A phenylalanine on a loop between helices is the most distinctive residue of this site on a DUF1844 domain-containing protein from an Acidobacteriota bacterium. The binder was an antibody Fv, and a script chose its mutations. All structures and binding outcomes here were predicted from computer models, not measured.

Target: MSHPTWHELYNAALIEFDLAKLPERVEATCQAIHQHRVQKGHTLSAEERKELDDALRVLFTLMQRAA

Starting Fv: VH: QVQLPESGPRLVKPSETLSLTCSVSGESISNGLFIWTWIRQHPGKGLEWIGNIDSDGSTNYSPSLKTRLTISIDTSKNQFYLRLNSATAADTAVYYCARGRSFYTPLTPVKGGIGVWGQGTTVTVSS VL: DIVMTQSPLSLPVTPGEPASISCRSSQSLRYSEDFNLLDWYLQKPGQSPQLLIYLVSYRFSGVPDRFSGSGSGTYFTLKISRVEAEDVGVYYCMQHYQAPPTFGQGTKVEIK

This is the structural model for those sequences.
């Protein structure tokens, strides 16, 4: 069984209707983003870095709105 | 469980104001991830979106109703409201309040996913 | 306003057989590579509408897996792999790409 990508986890967080599940989805996504940065290291393009940063900003906004 | 009962007068005279209340139970209306929505269904017809309001009081209105329409929210009562001025027979419909989801993106929030609906209340506009 | 056109408008079905409903939009509903902003609702006789599928293909909580959605851009399909008697009612697609959100005319599914 393959692990979900950070992007799949991100989409799951964006579309979650159950507020009790949301922190766990956000945490899983943040961890996956971190692992993706470590795995890619110097090979991340500027576009990829922006995409990851934007995703983290959205997740932060999502948690603020849920609070 | 989240419930959204609608209430208000069922008979409205032409030219008067149609006023409805949606009472939200089972969760706080002030949550920033949801958008509070009014939808109506004319007799024997499909669904028509009326407008919505978020917990901060920001509204979006159907262009066809905008000049007569006010949607408001009272977070302390956990309620939101519909007022439609200058009612005509064309406003006769079943009115639903509903809860939609704000999907946040890097560009703009996207509002859809109407996952919870009230039972609906029939409003008749007639002399 | 974005016009949503459903086909067919009436769909008589035999229980146990598959059913398919299409929805076409007057302009693209593609918001990103991952999301097209189209939802499907079912209104059973005498009931309020209920969300079935959101964002083209995501089943809402409690919706049986015999319901599936697909499509992108301007053309979308709802499929029921094996129709049951409880699936009768009027199905609506709805776009929320552009204000005002708009619904299709509805597809009435009924037992033959």
């Amino acid at each position: 069984m393959s692990h979900p990508t950070w992007h799949e986890l991100y989409n799951a967080a964006l579309i979650e209707f159950d507020l009790a599940k949301l922190p766990e989805r956000v945490e899983a996504t943040c961890q996956a983003i971190h692992q993706h940065r470590v795995q890619k290291g110097h090979t991340l393009s500027a576009e990829e870095r922006k995409e990851l940063d934007d995703a983290l900003r959205v997740l932060f906004t999502l948690m603020q709105r849920a609070a | 469980q989240v419930q959204l009962p609608e209430s208000g007068p069922r008979l409205v005279k032409p030219s008067e104001t149609l006023s409805l209340t949606c009472s939200v139970s089972g969760e706080s209306i002030s949550n920033g991830l949801f958008i509070w929505t009014w939808i109506r269904q004319h007799p024997g017809k499909g669904l028509e979106w009326i407008g919505n309001i978020d917990s901060d009081g920001s509204t979006n209105y159907s262009p066809s109703l905008k000049t007569r329409l006010t949607i408001s929210i009272d977070t302390s009562k956990n309620q939101f409201y519909l007022r439609l001025n200058s009612a005509t027979a064309a406003d006769t419909a079943v009115y639903y309040c509903a809860r939609g989801r704000s999907f946040y993106t890097p560009l703009t929030p996207v509002k859809g996913g109407i996952g919870v609906w009230g039972q609906g209340t029939t409003v008749t506009v007639s002399s | 306003d974005i016009v949503m056109t459903q086909s067919p408008l009436s769909l008589p079905v035999t229980p146990g057989e598959p059913a398919s409903i299409s929805c076409r939009s007057s302009q693209s509903l593609r918001y990103s590579e991952d999301f097209n902003l189209l939802d499907w609702y079912l209104q059973k006789p005498g009931q309020s509408p209920q969300l079935l599928i959101y964002l083209v293909s995501y089943r809402f909580s409690g919706v049986p897996d015999r319901f599936s959605g697909s499509g992108s851009g301007t053309y979308f399909t709802l499929k029921i792999s094996r129709v049951e008697a409880e699936d009768v009612g009027v199905y609506y697609c709805m776009q929320h790409y552009q204000a005002p959100p708009t619904f299709g005319q509805g597809t009435k599914v009924e037992i033959k």

Numbering is sequential along each chain. Binder residues are marked HC (heavy chain) or LC (light chain), and unmarked residues belong to the target. That phenylalanine, F17, lay near I15 and L19, with V58, L62 and R65 on a neighbouring helix. The starting Fv was the first lead.

## Mutant 1: CDR-H1

HC G32->S changed a glycine whose backbone hydrogen-bonded to that of R65, and HC F34->Y added a hydroxyl to a ring resting on L19. Predicted binding was weaker than for the current lead. The mutant could not be placed reliably, so contacts offered no explanation, though a hydroxyl may be unwelcome beside leucine.

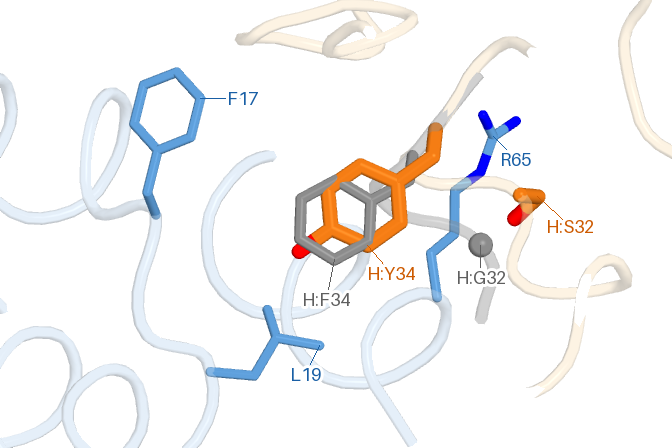
HC F34->Y and HC G32->S near F17, L19 and R65, with old side chains gray, new ones orange and target residues blue. Here and below, any dashes link polar atoms that lie close in one sampled model; the text goes by what most predictions agree on, which may be fewer bonds.

## Mutant 2: CDR-H3

HC Y104->L replaced a tyrosine lying against R65, while HC L107->F altered a residue with no lasting target contact. The modelled interface improved, and this became the current lead. HC L104 settled against T61 and L62, whereas HC F107 still made no steady contact. A compact nonpolar side chain probably suited that helix face, although neither mutation was tested alone.

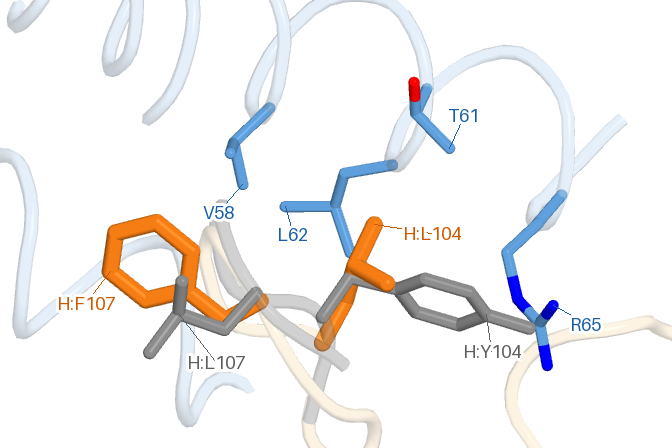
HC Y104->L and HC L107->F beside V58, T61, L62 and R65.

## Mutant 3: Three leucines and a serine

HC L33->P, HC L104->R and LC L55->D replaced leucines touching L62/R65/A66, T61/L62 and I15, respectively. HC S102->L changed a noncontacting serine. This mutant ranked far worse, and its pose was uncertain. Charges facing nonpolar surfaces and a proline constraining CDR-H1 were all plausible causes.

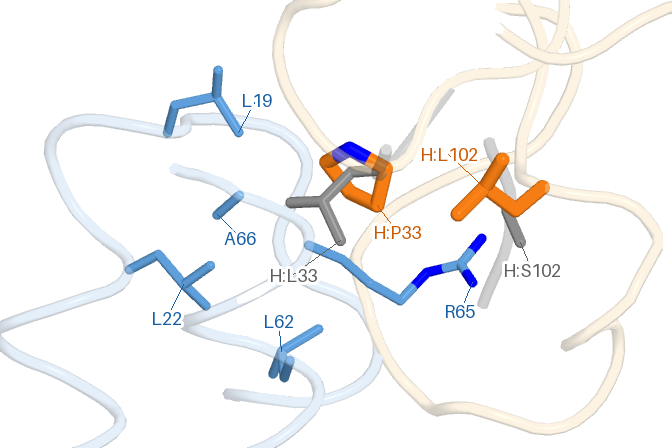
HC L33->P and HC S102->L near L19, L62, R65 and A66, overlaid on the earlier design's pose.

## Mutant 4: Around I15, L19 and V58

HC F103->S removed a ring from I15 and F17, and LC L55->Q made another neighbour of I15 polar. HC N31->T changed a residue that touched L19 and hydrogen-bonded to the A66 backbone, while HC P106->L changed a contact with V58. Predicted affinity was much lower. No dependable binding geometry emerged, but lost nonpolar cover over I15 may have contributed.

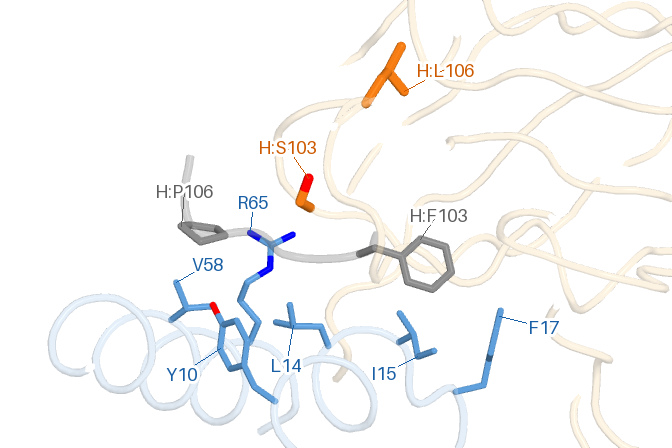
HC F103->S and HC P106->L with I15, F17 and V58, superimposed on the earlier design's pose.

## Mutant 5: Charges in the HC loops

HC N31->R replaced the asparagine at L19 and A66, and HC G32->R the glycine bonded to R65. HC S102->E changed a residue without steady contacts, and HC T105->I one that grazed V58. The mutant was predicted to bind more tightly and took over as the current lead.

HC R32 lay along R65 despite their like charges. HC R31 only brushed L19 and A66, HC I105 brushed I15, and HC E102 had no regular partner. Elsewhere, HC F107 reached D54 and V58 and LC L51 met F17, while HC R101 lost its hydrogen bond to the L14 backbone. The gain may have come from this broader repacking.

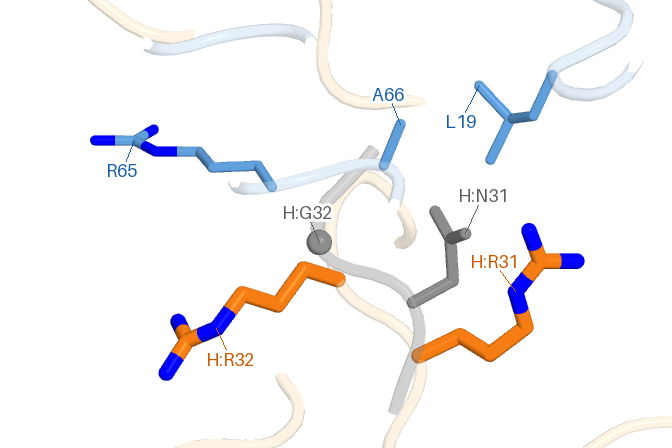
HC N31->R and HC G32->R next to L19, R65 and A66.

## Mutant 6: The I15 and F17 patch

HC F103->W and LC Y54->D replaced rings touching I15 and F17, with the tyrosine also hydrogen-bonding to the I15 backbone. LC L55->Q altered a contact with I15, and HC G113->N a glycine that skimmed F17. The modelled interface deteriorated sharply, leaving no trustworthy pose. Polar groups and a larger ring probably fitted this hydrophobic patch poorly.

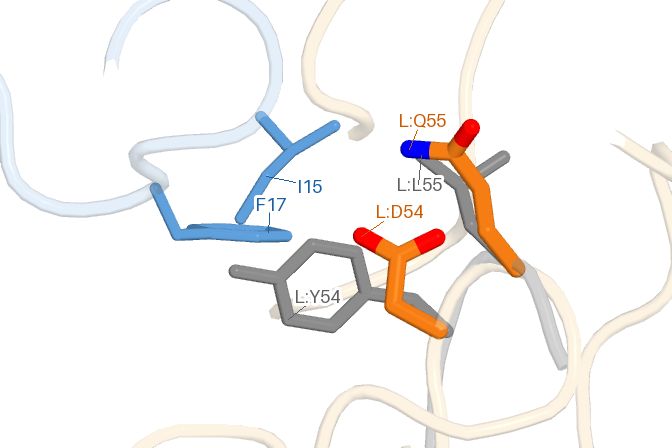
LC Y54->D and LC L55->Q by I15 and F17, overlaid on the earlier design's pose.

## Mutant 7: Four phenylalanines

HC F34->L changed the ring on L19, HC F103->H the one on I15 and F17, HC F107->W the one on D54 and V58, and LC F60->H another on F17. Predicted binding was far weaker. The model could not settle on a placement, so the cause remained open. Histidine is smaller and more polar than phenylalanine, and may have covered F17 less well.

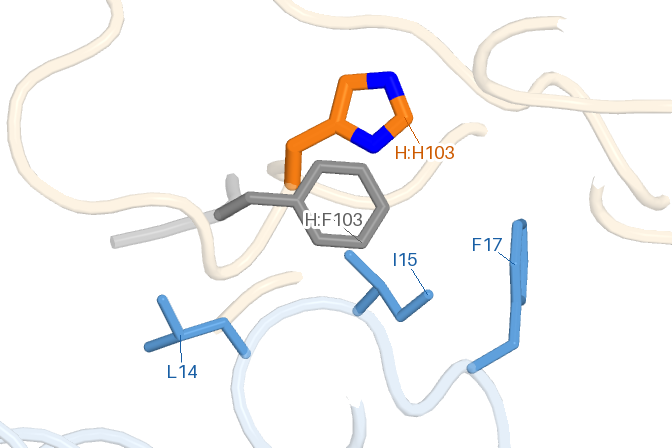
HC F103->H near L14, I15 and F17.

## Mutant 8: Both chains

HC R101->L replaced an arginine that hydrogen-bonded to the E16 backbone and leaned on F17. HC L104->S shortened the contact with T61 and L62, LC F35->N removed a ring from N11 and I15, and LC Y54->W altered the tyrosine at I15 and F17. The result ranked much worse, with no reliable pose. Disturbing both backbone hydrogen bonds while shedding nonpolar surface was a likely cause.

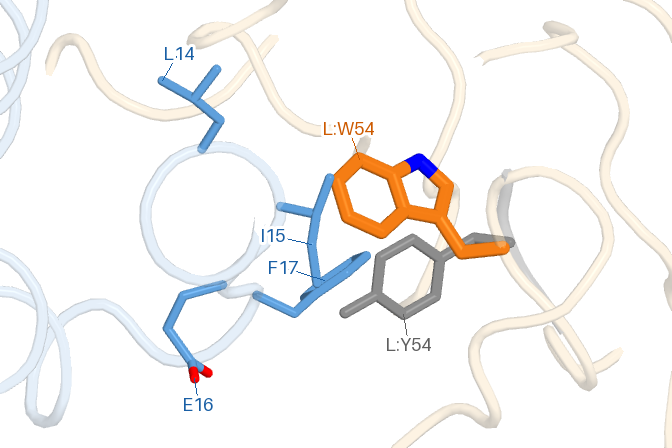
LC Y54->W with L14, I15, E16 and F17, superimposed on the earlier design's pose.

## Mutant 9: Two prolines and CDR2 positions

HC P106->G and HC P109->L replaced prolines that touched V58 and grazed R65, respectively. LC Y58->N removed a ring from I15, and HC N60->D changed a noncontacting residue. Predicted affinity was higher, making this the current lead.

HC L109 now rested against R65, and HC F107 extended to R57. HC G106 and LC N58 kept only faint contact with V58 and I15, and HC D60 made no steady contact. Removing the prolines may have let CDR-H3 lie better along the helix.

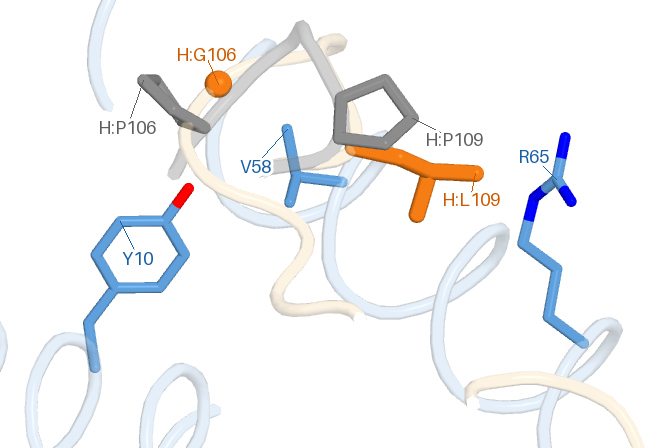
HC P106->G and HC P109->L near Y10, V58 and R65.

## Mutant 10: Hydrogen-bonding residues and a leucine

HC L33->I altered the leucine among L19, L62, R65 and A66. HC R101->Y replaced the arginine at E16, F17 and L19, and LC Y54->H the tyrosine at I15 and F17. LC D34->R reversed the charge of a residue hydrogen-bonded to H7 and N11. The mutant was predicted to bind far more weakly.

HC Y101 kept the E16 backbone bond, but HC I33 missed L62, LC R34 lost its hydrogen bonds, and LC H54, F35 and L55 all left I15. New contacts, including a salt bridge from HC E102 to R65, apparently could not offset the loosened LC.

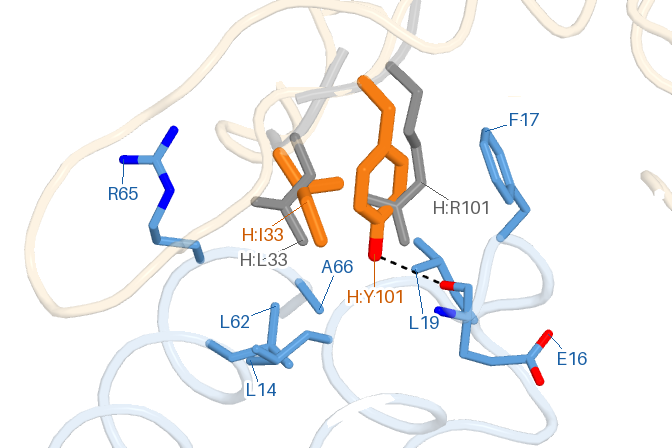
HC L33->I and HC R101->Y among E16, F17, L19, L62, R65 and A66.

## Mutant 11: Around F17 and V58

HC R101->L, HC F103->I and LC F60->V put aliphatic side chains at three positions touching F17. HC F107->Y added a hydroxyl to the ring on D54, R57 and V58. Predicted affinity fell steeply, and the pose was unresolved. Hydrophobicity alone was probably not enough around F17, where flat groups can stack.

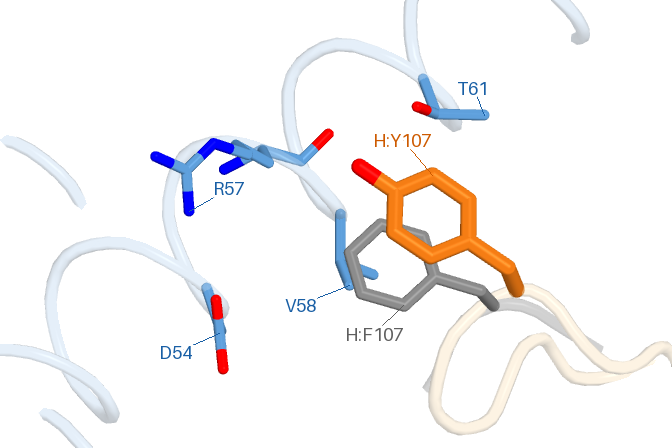
HC F107->Y beside D54, R57, V58 and T61.

## Mutant 12: HC F107 and outlying positions

HC F107->L replaced the ring on D54, R57 and V58. HC S58->D, HC K111->R and LC A99->D changed residues without steady target contacts. Predicted binding was essentially unchanged, and the current lead stayed. HC L107 touched V58 and T61, while the other three remained uninvolved, suggesting that this helix contact did not need a ring.

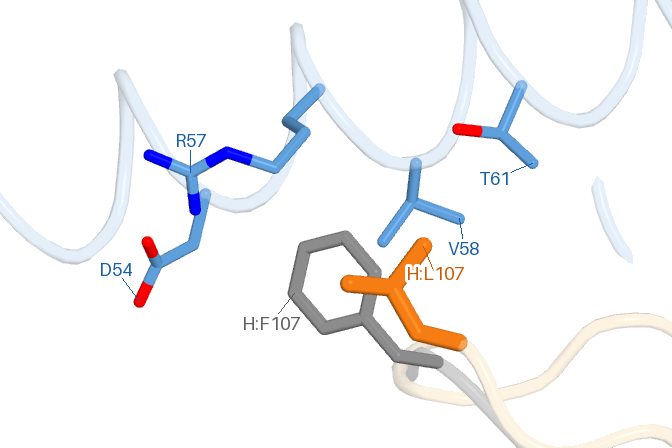
HC F107->L with D54, R57, V58 and T61.

## Mutant 13: HC positions 101 and 103

HC R101->F replaced the arginine bonded to the E16 backbone, and HC F103->I the ring on I15 and F17. The modelled interface deteriorated greatly. HC F101 touched E16, F17 and L19 but could not form the hydrogen bond, and HC I103 only brushed L14 and I15. HC L33 also lost L19, and LC L51 lost F17. The original pair probably held the target loop in a way these nonpolar substitutes could not.

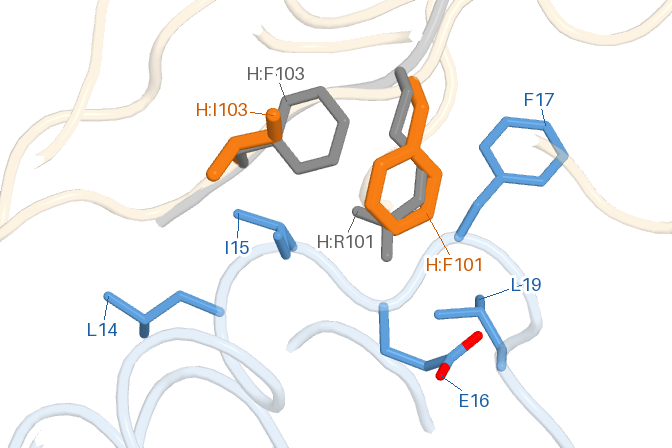
HC R101->F and HC F103->I around L14, I15, E16, F17 and L19.

## Mutant 14: Glycines and serines

HC R32->S shortened the residue against R65, and LC D34->G removed the hydrogen-bond partner of H7 and N11. HC G106->P and HC G115->S replaced glycines that skimmed V58 and F17. This mutant ranked worse. HC S32, P106 and S115 touched R65, V58 and F17, respectively, but LC G34 had no steady contact and HC L33 lost L62. Those losses seemingly outweighed any relief of arginine repulsion.

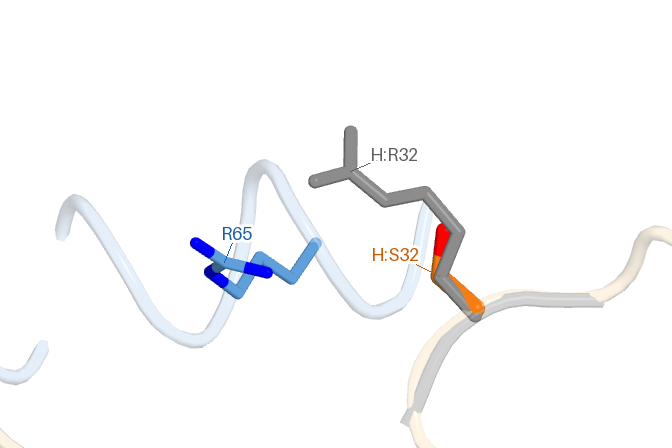
HC R32->S next to R65.

## Mutant 15: Two LC aromatics

LC F35->L replaced the ring on N11 and I15, and LC Y54->M the tyrosine at I15 and F17. Predicted binding was much weaker. LC M54 touched both residues but lacked the I15 backbone bond, while LC L35 lost steady contact. LC D34 lost its bonds to H7 and N11, and HC L33 left L62, although HC E102 paired with R65 and LC N58 met I15. The two rings probably helped position the LC.

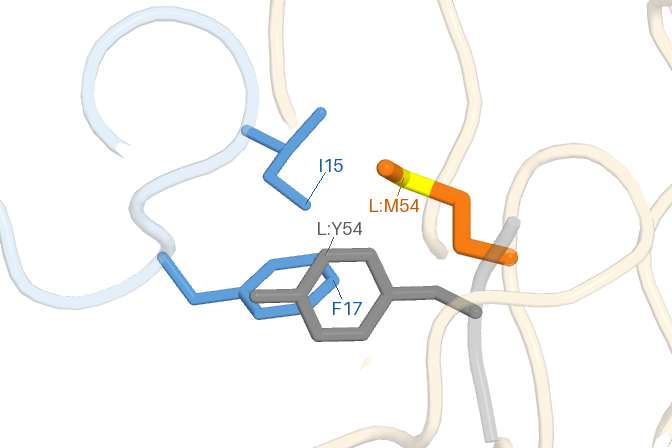
LC Y54->M beside I15 and F17.

## What the predictions favor

Mutant 9 was the best design, combining the mutations of mutants 2, 5 and 9. It ranked far better than the start, and its interface was modelled with confidence.

Final Fv: VH: QVQLPESGPRLVKPSETLSLTCSVSGESISRRLFIWTWIRQHPGKGLEWIGNIDSDGSTDYSPSLKTRLTISIDTSKNQFYLRLNSATAADTAVYYCARGREFLIGFTLVKGGIGVWGQGTTVTVSS VL: DIVMTQSPLSLPVTPGEPASISCRSSQSLRYSEDFNLLDWYLQKPGQSPQLLIYLVSNRFSGVPDRFSGSGSGTYFTLKISRVEAEDVGVYYCMQHYQAPPTFGQGTKVEIK

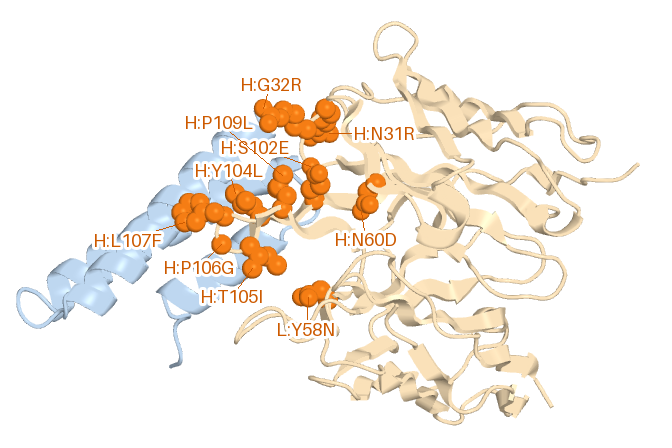
The final complex, with the target pale blue, the binder pale orange and side chains differing from the start as orange spheres.

Because mutations always came in groups, individual preferences remained inferences. The predictions favored enclosing I15 and F17 with aromatic HC F103 and LC F35, Y54 and F60, supported by LC L51 and L55. They also favored hydrogen bonds from HC R101 to the E16 backbone, LC Y54 to the I15 backbone, and LC D34 to H7 and N11.

On the neighbouring surface, the models favored HC L33 and F34 at L19, leucines at HC 104 and 109 along the helix from V58 to R65, and phenylalanine or leucine at HC 107. HC R32 was tolerated beside R65. The changes to avoid were replacing HC R101, HC F103 or LC Y54, even with hydrophobic residues, and putting polar groups at HC 104 or LC 55. Every such mutant was predicted to bind far more weakly.